Antibody variants against a Stigmatella glyoxalase family protein

The target is the glyoxalase/bleomycin resistance protein/dioxygenase from Stigmatella.

Target sequence: MNHLALVACDVPGMERFYRDYFGFQPGHGPGFLIGDRGFLLSIEPVEVPPEIPAWLHHGFHLASRSELLALHERMRERGVAMVEPVKEQGATVVFFCRDPGGYLVEVRARASP

Starting antibody Fv, numbered sequentially along each chain: VH: QVQLQESGPGLVKPSETLSLTCTVSGFPVSGYDVHWVRQAPGKGLEWLGVIFFRGSTYYNTPFTSRLTISVDTSKNQFSLKLSSVTAADTAVYYCARQKNTYIDHWGQGTLVTVSS VL: EIVLTQSPDFQSVTPKEKVTITCRASQSLGQFLHWYQQKPDQSPKLLIKHKSHLASGIPSRFSGSGSGTDFTLTINSLEAEDAATYYCQQSHNLPWTFGQGTKLEIK

The predicted pose of the binder on its target:
């Protein structure tokens, strides 16, 4: 998989979210972002928030538990909408938040080192 | 035709367990988060908790020791159990379906009275 | 926990008047503020989602606005069937919370 396209009412807010929390860089023009290994994220403007199925989500794998906990705390302090709190189960640690467009975002890491 | 319907005993004795069922139709049970909300007579809405589409739960702080929310996908039913009830638990109880980040459908509600 | 404070608690209003109800949050909510209408002896019904977007089937006399911590529900020309209690609700964080409600009655 090498790209994802989303729609949003607040394209600048969506851009800031993915830049601030997931290391995306500005792409070619407004609403385009470039992540690791050239992954393309595009955000197209709409006037009405999309109807998103509750189960539909995209996710990020972080390198470590400590990175996940640090990101979670920074997101919480900055007022990111939080959905499921940090849960540690077996080999994984996970939480869910929402981006400014209302998309569900899963953040995972391995629980041990 | 999304529908949610609460059912259960209307009268529960203090210290016993309140047990309610929410029967749903018109949507797949495993695809939606379902919330429970109650309303004491003459009072506002109080959020109790949620069961997420993956089956995990989150309960409001005052209820963490007494509340259990569950799902039976084979019966298209969600359940609520509230243990050790008192008169303060007398309320209309609603189940509600989440769409996106808001509630788009509410059940009709069922009154539960806690009385000796 | 995010506290939502509505104003006023109660208002007696005349048909055709403009009615404004406010909801103030204890922290910023982004777009995650919604409004519900509850008529006497009925379940709540979604009125406005994401601050300002009307739910399906809701008359255009209803509107919502606001950002950050301050949100407003407006009924531009009140009708008799609008006599109800109105609740704001946030879905920004768990636990979800409701405002205490605003009851509108017809004079």
């Amino acid at each position: 998989m090498n790209h994802l396209a989303l729609v949003a009412c607040d394209v600048p807010g969506m851009e800031r979210f993915y830049r601030d929390y997931f290391g995306f860089q500005p792409g070619h023009g407004p609403g385009f972002l470039i992540g690791d290994r050239g992954f393309l994220l595009s955000i197209e403007p709409v006037e009405v928030p999309p109807e998103i199925p509750a189960w539909l989500h995209h996710g990020f794998h972080l390198a470590s538990r400590s990175e996940l906990l640090a990101l979670h705390e920074r997101m919480r302090e900055r007022g990111v909408a939080m959905v499921e709190p940090v849960k540690e189960q077996g080999a994984t640690v996970v939480f869910f938040c929402r981006d400014p467009g209302g998309y569900l975002v899963e953040v995972r890491a391995r629980a041990s080192p | 035709q999304v529908q949610l319907q609460e059912s259960g005993p209307g009268l529960v004795k203090p210290s016993e367990t309140l047990s309610l069922t929410c029967t749903v139709s018109g949507f797949p049970v495993s695809g939606y988060d379902v919330h429970w909300v109650r309303q004491a007579p003459g009072k506002g809405l109080e959020w109790l908790g949620v069961i997420f589409f993956r089956g995990s739960t989150y309960y409001n702080t005052p209820f963490t020791s007494r509340l259990t929310i569950s799902v039976d996908t084979s019966k298209n039913q969600f359940s609520l159990k509230l243990s050790s009830v008192t008169a303060a638990d007398t309320a209309v109880y609603y189940c509600a379906r989440q769409k996106n980040t808001y509630i788009d459908h509410w059940g009709q509600g069922t009154l539960v009275t806690v009385s000796s | 926990e995010i506290v939502l404070t509505q104003s006023p608690d109660f208002q007696s209003v005349t048909p055709k008047e403009k009615v404004t109800i406010t909801c103030r949050a204890s922290q910023s909510l982004g777009q995650f503020l919604h409004w519900y209408q509850q008529k006497p002896d009925q379940s709540p019904k979604l009125l406005i989602k994401h601050k300002s977007h009307l739910a399906s089937g809701i008359p255009s006399r209803f509107s919502g606005s606001g950002s950050g911590t301050d949100f407003t529900l407006t009924i531009n020309s009140l009708e008799a069937e609008d006599a109800a209690t109105y609740y704001c609700q946030q879905s920004h964080n768990l636990p979800w919370t409701f405002g205490q409600g605003t009851k509108l009655e017809i004079k």

All structures and effects on binding described here are computational predictions rather than measurements.

Trial 1 makes the replacement His92Leu in light-chain CDR-L3. The histidine lies against target Gly79 and Ala81 and hydrogen-bonds to the Gly79 backbone, while its own backbone bonds to that of target Met82. The predicted stability of the complex is about unchanged, and the starting design remains the running best. Leucine keeps the Ala81 contact and the Met82 bond but gives up Gly79, which suggests that the Gly79 interactions are dispensable in this design.

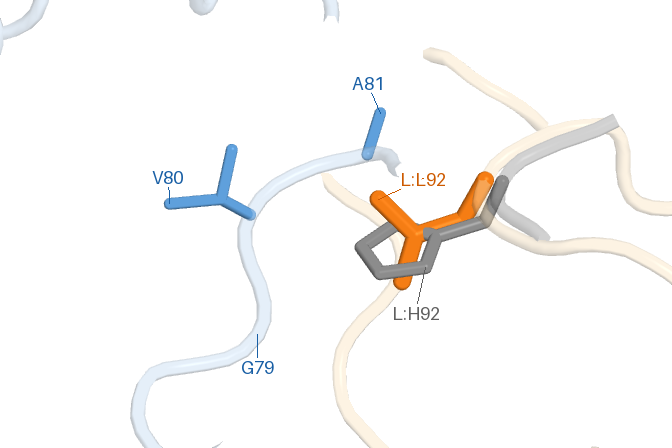
Light-chain His92Leu is shown beside target Gly79, Val80 and Ala81, with the old side chain gray, the new one orange and target residues blue. The close-ups each come from a single predicted structure, whose polar contacts are dashed; the text follows the consensus of the predictions, so the two can differ.

Trial 2 tests light-chain His92Met, replacing the same contact with target Gly79, Ala81 and Met82. It is predicted neither to stabilize nor to destabilize the complex appreciably and is not kept. Methionine loses the hydrogen bond to Gly79 but still rests on Gly79 and Ala81 and preserves the Met82 backbone bond. A flexible nonpolar side chain can apparently stand in for the ring.

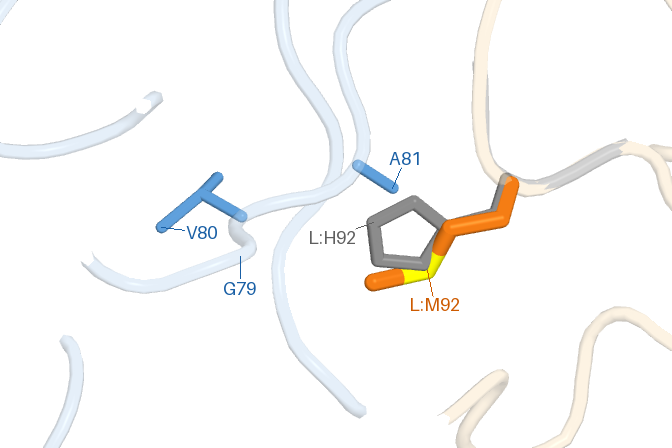
Light-chain His92Met is shown with target Gly79, Val80 and Ala81.

Trial 3 combines heavy-chain Thr101Ser + light-chain His92Tyr. The threonine, in CDR-H3, rests against target Arg98, and the histidine meets target Gly79, Ala81 and Met82. The pair is predicted to destabilize the complex greatly and is dropped. The antibody cannot be placed reliably on the target, so there are no new contacts to interpret. Either the loss of the threonine methyl group or the larger ring could contribute.

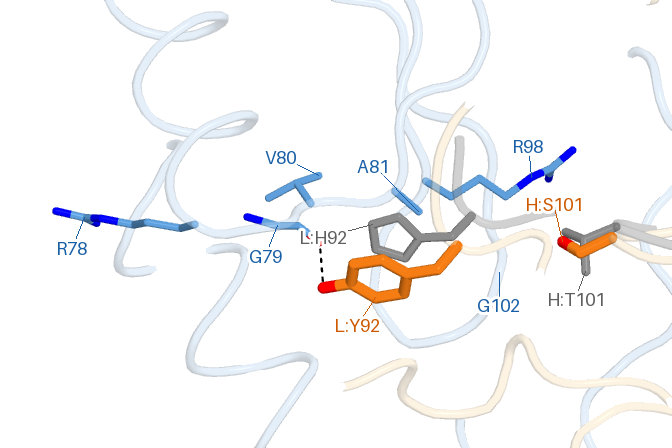
Heavy-chain Thr101Ser + light-chain His92Tyr is shown with target Arg78 to Ala81, Arg98 and Gly102.

Trial 4 pairs heavy-chain Ser56Lys + light-chain Phe32Leu. The serine, in CDR-H2, hydrogen-bonds to target Glu84, and the phenylalanine, in CDR-L1, contacts target Ala81, Arg98 and Gly102. A large destabilization is predicted, and the running best stands. The modelled arrangement is again too uncertain to assign contacts. Lysine may be too long for the serine's site, and leucine may cover less surface than the ring, but the two effects cannot be separated.

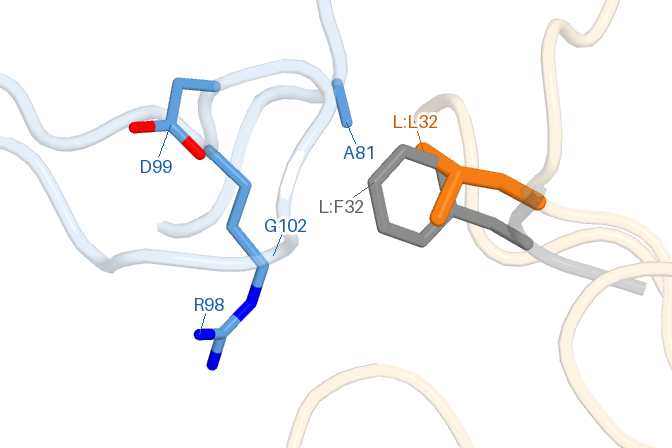
Light-chain Phe32Leu is shown with target Ala81, Arg98, Asp99 and Gly102.

Trial 5 introduces light-chain Leu94Thr in CDR-L3, where the leucine makes nonpolar contact with target Val83. The replacement is predicted to stabilize the complex greatly, and this variant becomes the running best. Thr94 forms a backbone-to-backbone hydrogen bond with target Met82 and also bonds to the Val83 backbone, while light-chain His92 no longer lies against target Gly79. The smaller, polar residue probably lets the loop pair more closely with the backbone of this target strand.

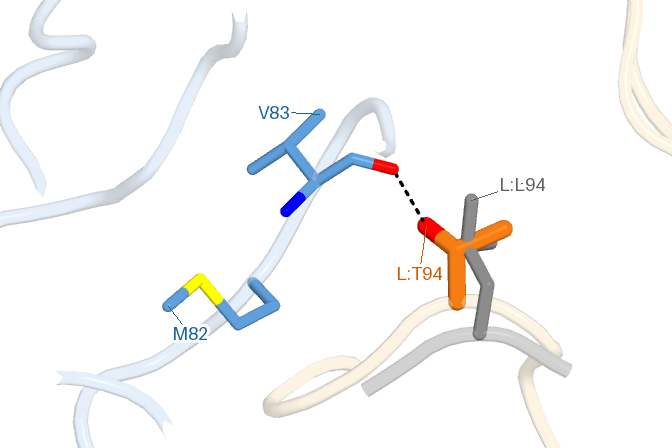
Light-chain Leu94Thr is shown with target Met82 and Val83.

Trial 6, with Thr94 carried forward, tests Lys49His in the light-chain framework. The lysine forms a salt bridge with target Glu51. The change is predicted to destabilize the complex and is discarded. Histidine makes no lasting contact with the target, and heavy-chain Tyr102 loses its hydrogen bond to Glu51. Heavy-chain Lys99 gains a salt bridge to that glutamate, evidently without making up the loss. Histidine is likely too short and too weakly charged to take the lysine's place.

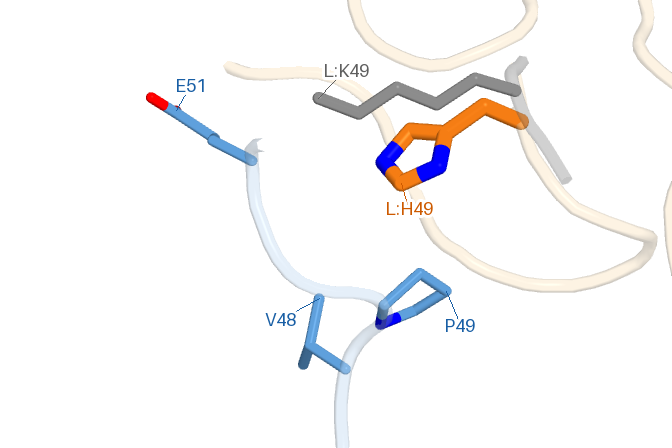
Light-chain Lys49His is shown with target Val48, Pro49 and Glu51.

In trial 7, heavy-chain Tyr58Phe removes the hydroxyl from a CDR-H2 ring that sits against target Pro85. The complex is predicted to be destabilized, so tyrosine stays. Phenylalanine touches Pro85 as well, and the contacts do not explain the difference.

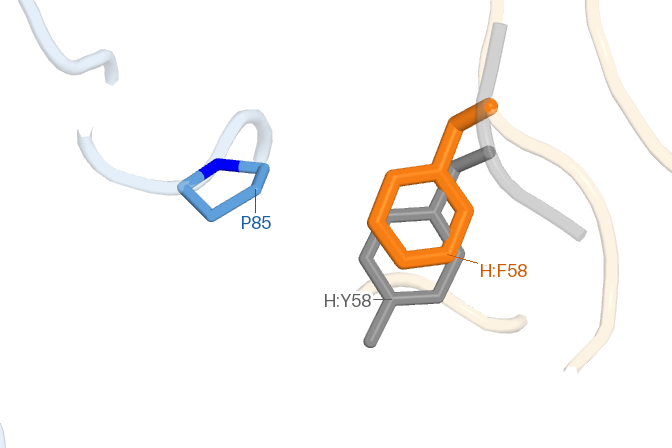
Heavy-chain Tyr58Phe is shown with target Pro85.

Trial 8 makes heavy-chain Phe53Trp, also in CDR-H2, where the phenylalanine contacts target Trp55 and His57. This replacement is predicted to stabilize the complex and joins light-chain Thr94 in the running best. Tryptophan retains both contacts and also reaches target Ala54. Its larger ring system probably covers this partly aromatic loop more completely.

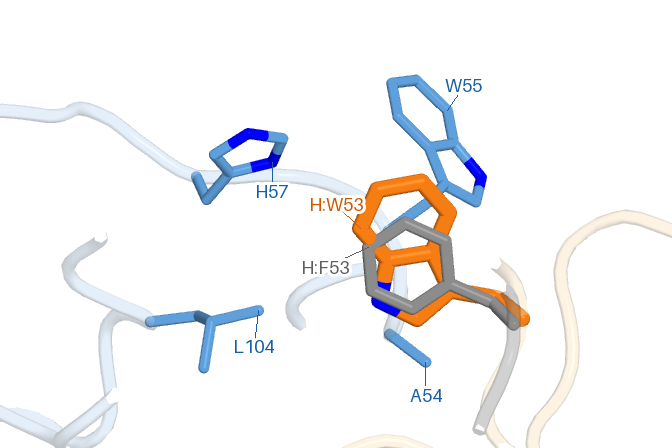
Heavy-chain Phe53Trp is shown with target Ala54, Trp55, His57 and Leu104.

Trial 9 changes the adjacent residue with heavy-chain Phe52Lys. The phenylalanine lies across target Val83 and Glu84. Lysine is predicted to destabilize the complex severely and is not retained. It loses the ring's contacts and brings a positive charge near target Arg98. Heavy-chain Tyr58 gains contact and a hydrogen bond with Glu84, but heavy-chain Ser56 loses its bond to that residue. In the light chain, Phe32 leaves target Ala81 and His92 loses its backbone bond to target Met82. Charge repulsion and lost nonpolar contact plausibly disturb the fit of both chains.

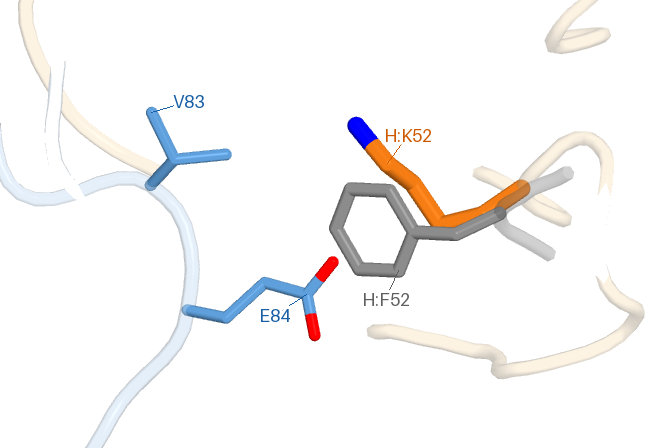
Heavy-chain Phe52Lys is shown with target Val83 and Glu84.

Trial 10 combines Gln31Asn + His92Lys in the light chain. The glutamine, in CDR-L1, hydrogen-bonds to the backbone of target Pro100 and Gly101, while the histidine bonds to target Gly79 and Met82 and touches Ala81. Together the replacements are predicted to destabilize the complex greatly, and neither is kept. Asparagine, shorter by one methylene group, makes no persistent contact and may simply fall short of the loop. Lysine keeps the Gly79 bond and the Ala81 contact but loses the Met82 backbone bond. Either loss, or both, could account for the result.

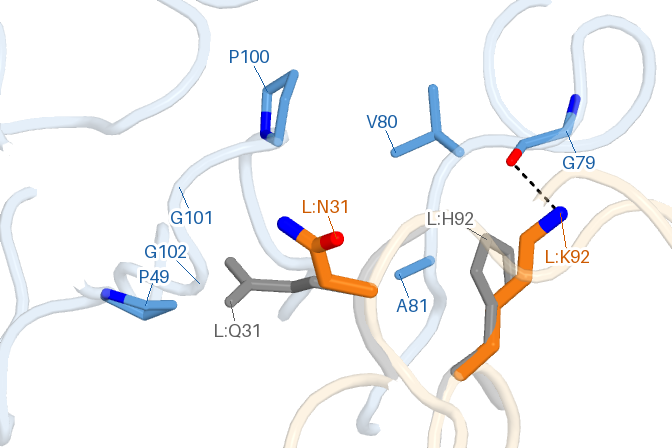
Light-chain Gln31Asn + His92Lys is shown with target Pro49, Gly79 to Ala81 and Pro100 to Gly102.

Trial 11 tests light-chain Phe32Pro, replacing the ring that contacts target Ala81, Arg98 and Gly102. The prediction is a strongly destabilized complex, and phenylalanine is retained. Proline has no stable contact with the target, and the neighboring light-chain Gln31 loses its bonds to target Pro100 and Gly101. Besides removing the aromatic surface, proline restricts the backbone and may reshape CDR-L1.

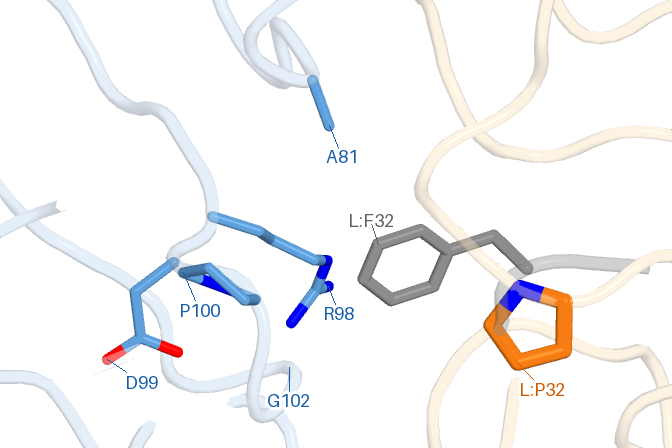
Light-chain Phe32Pro is shown with target Ala81, Arg98 to Pro100 and Gly102.

Trial 12 makes Tyr32Gln + Asn100Ser in the heavy chain. The tyrosine, in CDR-H1, has no consistent target contact, and the asparagine, in CDR-H3, hydrogen-bonds to the backbone of target Pro50. The pair is predicted to stabilize the complex, and both replacements enter the running best. Gln32 likewise has no consistent contact, and Ser100 only grazes target Pro50, Glu51, Ile52 and Arg98, but heavy-chain Tyr102 now settles against Glu51. A smaller residue at position 100 may let CDR-H3 seat better, although the gain cannot be assigned to either replacement alone.

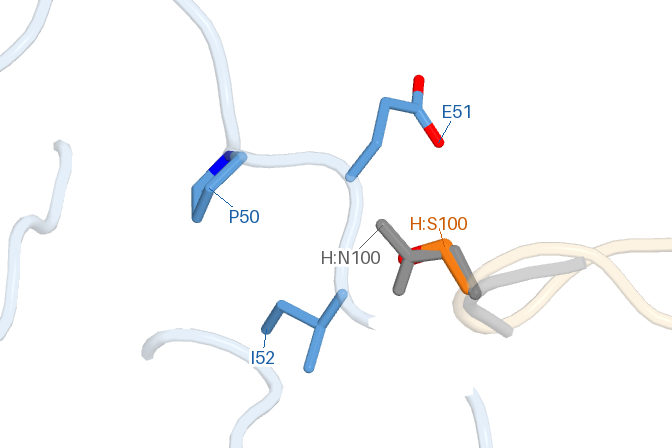
Heavy-chain Asn100Ser is shown with target Pro50, Glu51 and Ile52.

Trial 13 tests light-chain His92Tyr on its own. In the running best, the histidine contacts target Val80 and Ala81 and retains its hydrogen bonds to Gly79 and Met82. Tyrosine is predicted to destabilize the complex and is set aside. It preserves the interactions with Gly79, Val80 and Ala81 but loses the Met82 backbone bond. Light-chain Phe32 also parts from Ala81 and heavy-chain Lys99 from target Glu51, while heavy-chain Arg54 gains a hydrogen bond to target Gln89. The larger ring may push CDR-L3 away from the target strand.

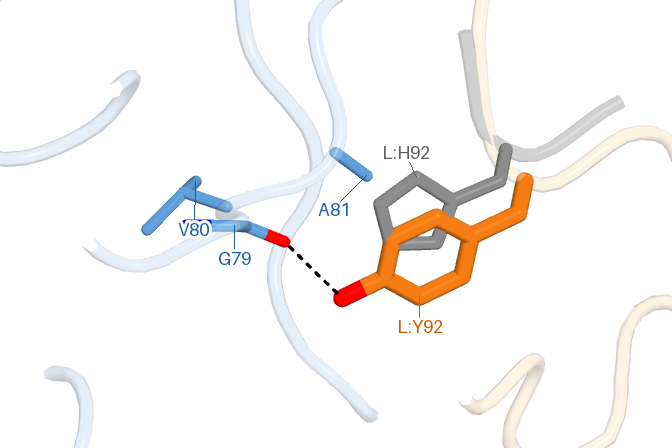
Light-chain His92Tyr is shown with target Gly79, Val80 and Ala81.

Trial 14 makes light-chain His92Ile at the same site, where histidine engages target Gly79 through Met82. Here the predicted destabilization is large, and the running best is unchanged. Isoleucine keeps only the Ala81 contact, and light-chain Phe32 loses its own contact with that alanine, although light-chain Thr94 gains a bond to the Met82 backbone. Leucine is tolerated in trial 1, so branching next to the backbone may be the difficulty, with the caveat that the two trials start from different designs.

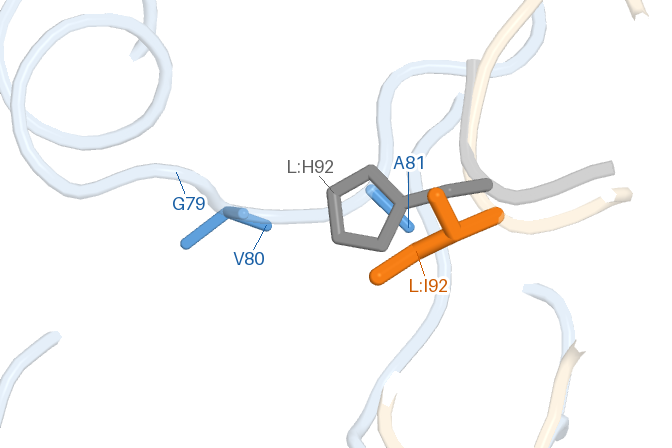
Light-chain His92Ile is shown with target Gly79, Val80 and Ala81.

Trial 15 introduces heavy-chain Lys99Arg in CDR-H3, where the lysine lies against target Glu51. The complex is predicted to be about as stable as before, and lysine stays. Arginine makes only marginal contact with Glu51, while heavy-chain Arg54 gains a hydrogen bond to target Gln89. These changes may offset each other, or close contact at position 99 may matter little while the positive charge remains.

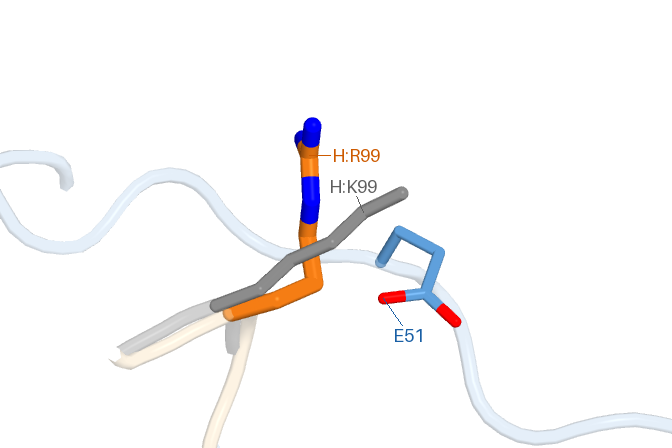
Heavy-chain Lys99Arg is shown with target Glu51.

Trial 16 tests light-chain His92Trp, again replacing the histidine that runs along target Gly79 to Met82. It is predicted to destabilize the complex and is not carried forward. Like tyrosine, tryptophan keeps the Gly79 bond and the Val80 and Ala81 contacts but loses the backbone bond to Met82. Light-chain Phe32 again separates from Ala81, and heavy-chain Lys99 from target Glu51. The repeated pattern suggests that a bulky ring fits here only by shifting the surrounding interface.

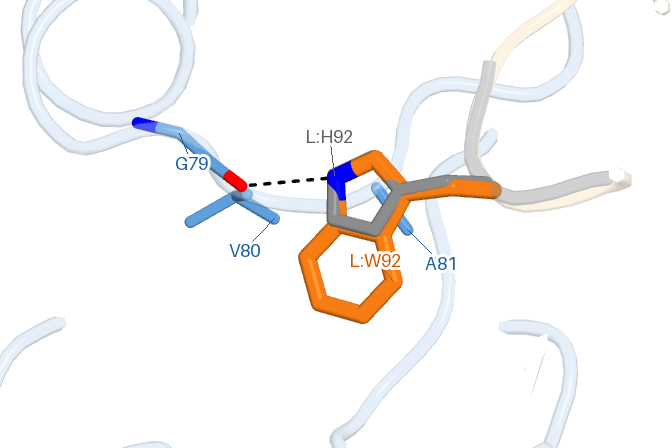
Light-chain His92Trp is shown with target Gly79, Val80 and Ala81.

Trial 17 makes heavy-chain Gly31Leu in CDR-H1, where the glycine just brushes target Ala54 and Trp55. Predicted stability is essentially unaffected, and the running best keeps glycine. Leucine does make contact with Trp55, but the added surface may be too small to matter or may be offset by the loss of glycine's backbone freedom.

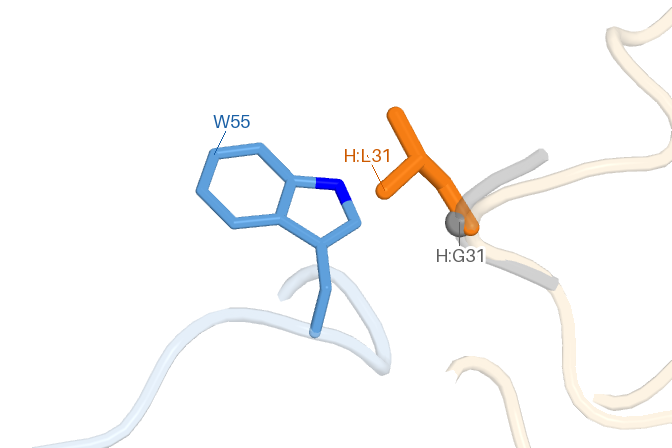
Heavy-chain Gly31Leu is shown with target Trp55.

The best design overall is that of trial 12, which carries heavy-chain Tyr32Gln + Phe53Trp + Asn100Ser and light-chain Leu94Thr. Relative to the start, these replacements are predicted to stabilize the complex greatly, and the interface is modelled with confidence.

Final design: VH: QVQLQESGPGLVKPSETLSLTCTVSGFPVSGQDVHWVRQAPGKGLEWLGVIFWRGSTYYNTPFTSRLTISVDTSKNQFSLKLSSVTAADTAVYYCARQKSTYIDHWGQGTLVTVSS VL: EIVLTQSPDFQSVTPKEKVTITCRASQSLGQFLHWYQQKPDQSPKLLIKHKSHLASGIPSRFSGSGSGTDFTLTINSLEAEDAATYYCQQSHNTPWTFGQGTKLEIK

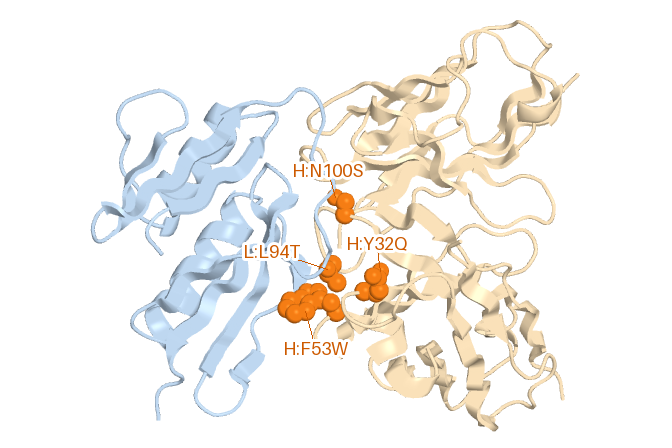
The whole final complex is shown with the target pale blue, the antibody pale orange and the side chains that differ from the start as orange spheres.

Against this target, the predictions favor a binder that hydrogen-bonds to the strand backbone at target Met82 and Val83. Light-chain residues 92 to 94 supply these bonds, with the small, polar threonine preferred to leucine at 94. At light-chain 92, histidine keeps the Met82 bond, as do leucine and methionine in the starting design. Tyrosine, tryptophan and especially isoleucine are disfavored, and each loses that bond.

The predictions also favor aromatic side chains at several positions: light-chain Phe32 against target Ala81, Arg98 and Gly102, heavy-chain Phe52 across target Val83 and Glu84, tyrosine over phenylalanine at heavy-chain 58 beside target Pro85, and tryptophan over phenylalanine at heavy-chain 53 against target Ala54, Trp55 and His57. In the modelled complex, target Glu51 pairs with light-chain Lys49 and heavy-chain Tyr102, target Glu84 pairs with heavy-chain Arg54 and Ser56, and light-chain Gln31 reaches the backbone of target Pro100 and Gly101. Heavy-chain Gln32 and Ser100 are favored as a pair, while heavy-chain positions 31 and 99 tolerate the replacements tried. The changes predicted to be worth avoiding are a positive charge at heavy-chain 52 near target Arg98, proline in place of the light-chain Phe32 ring, loss of the light-chain Lys49 salt bridge, and side chains that break the backbone pairing with target Met82.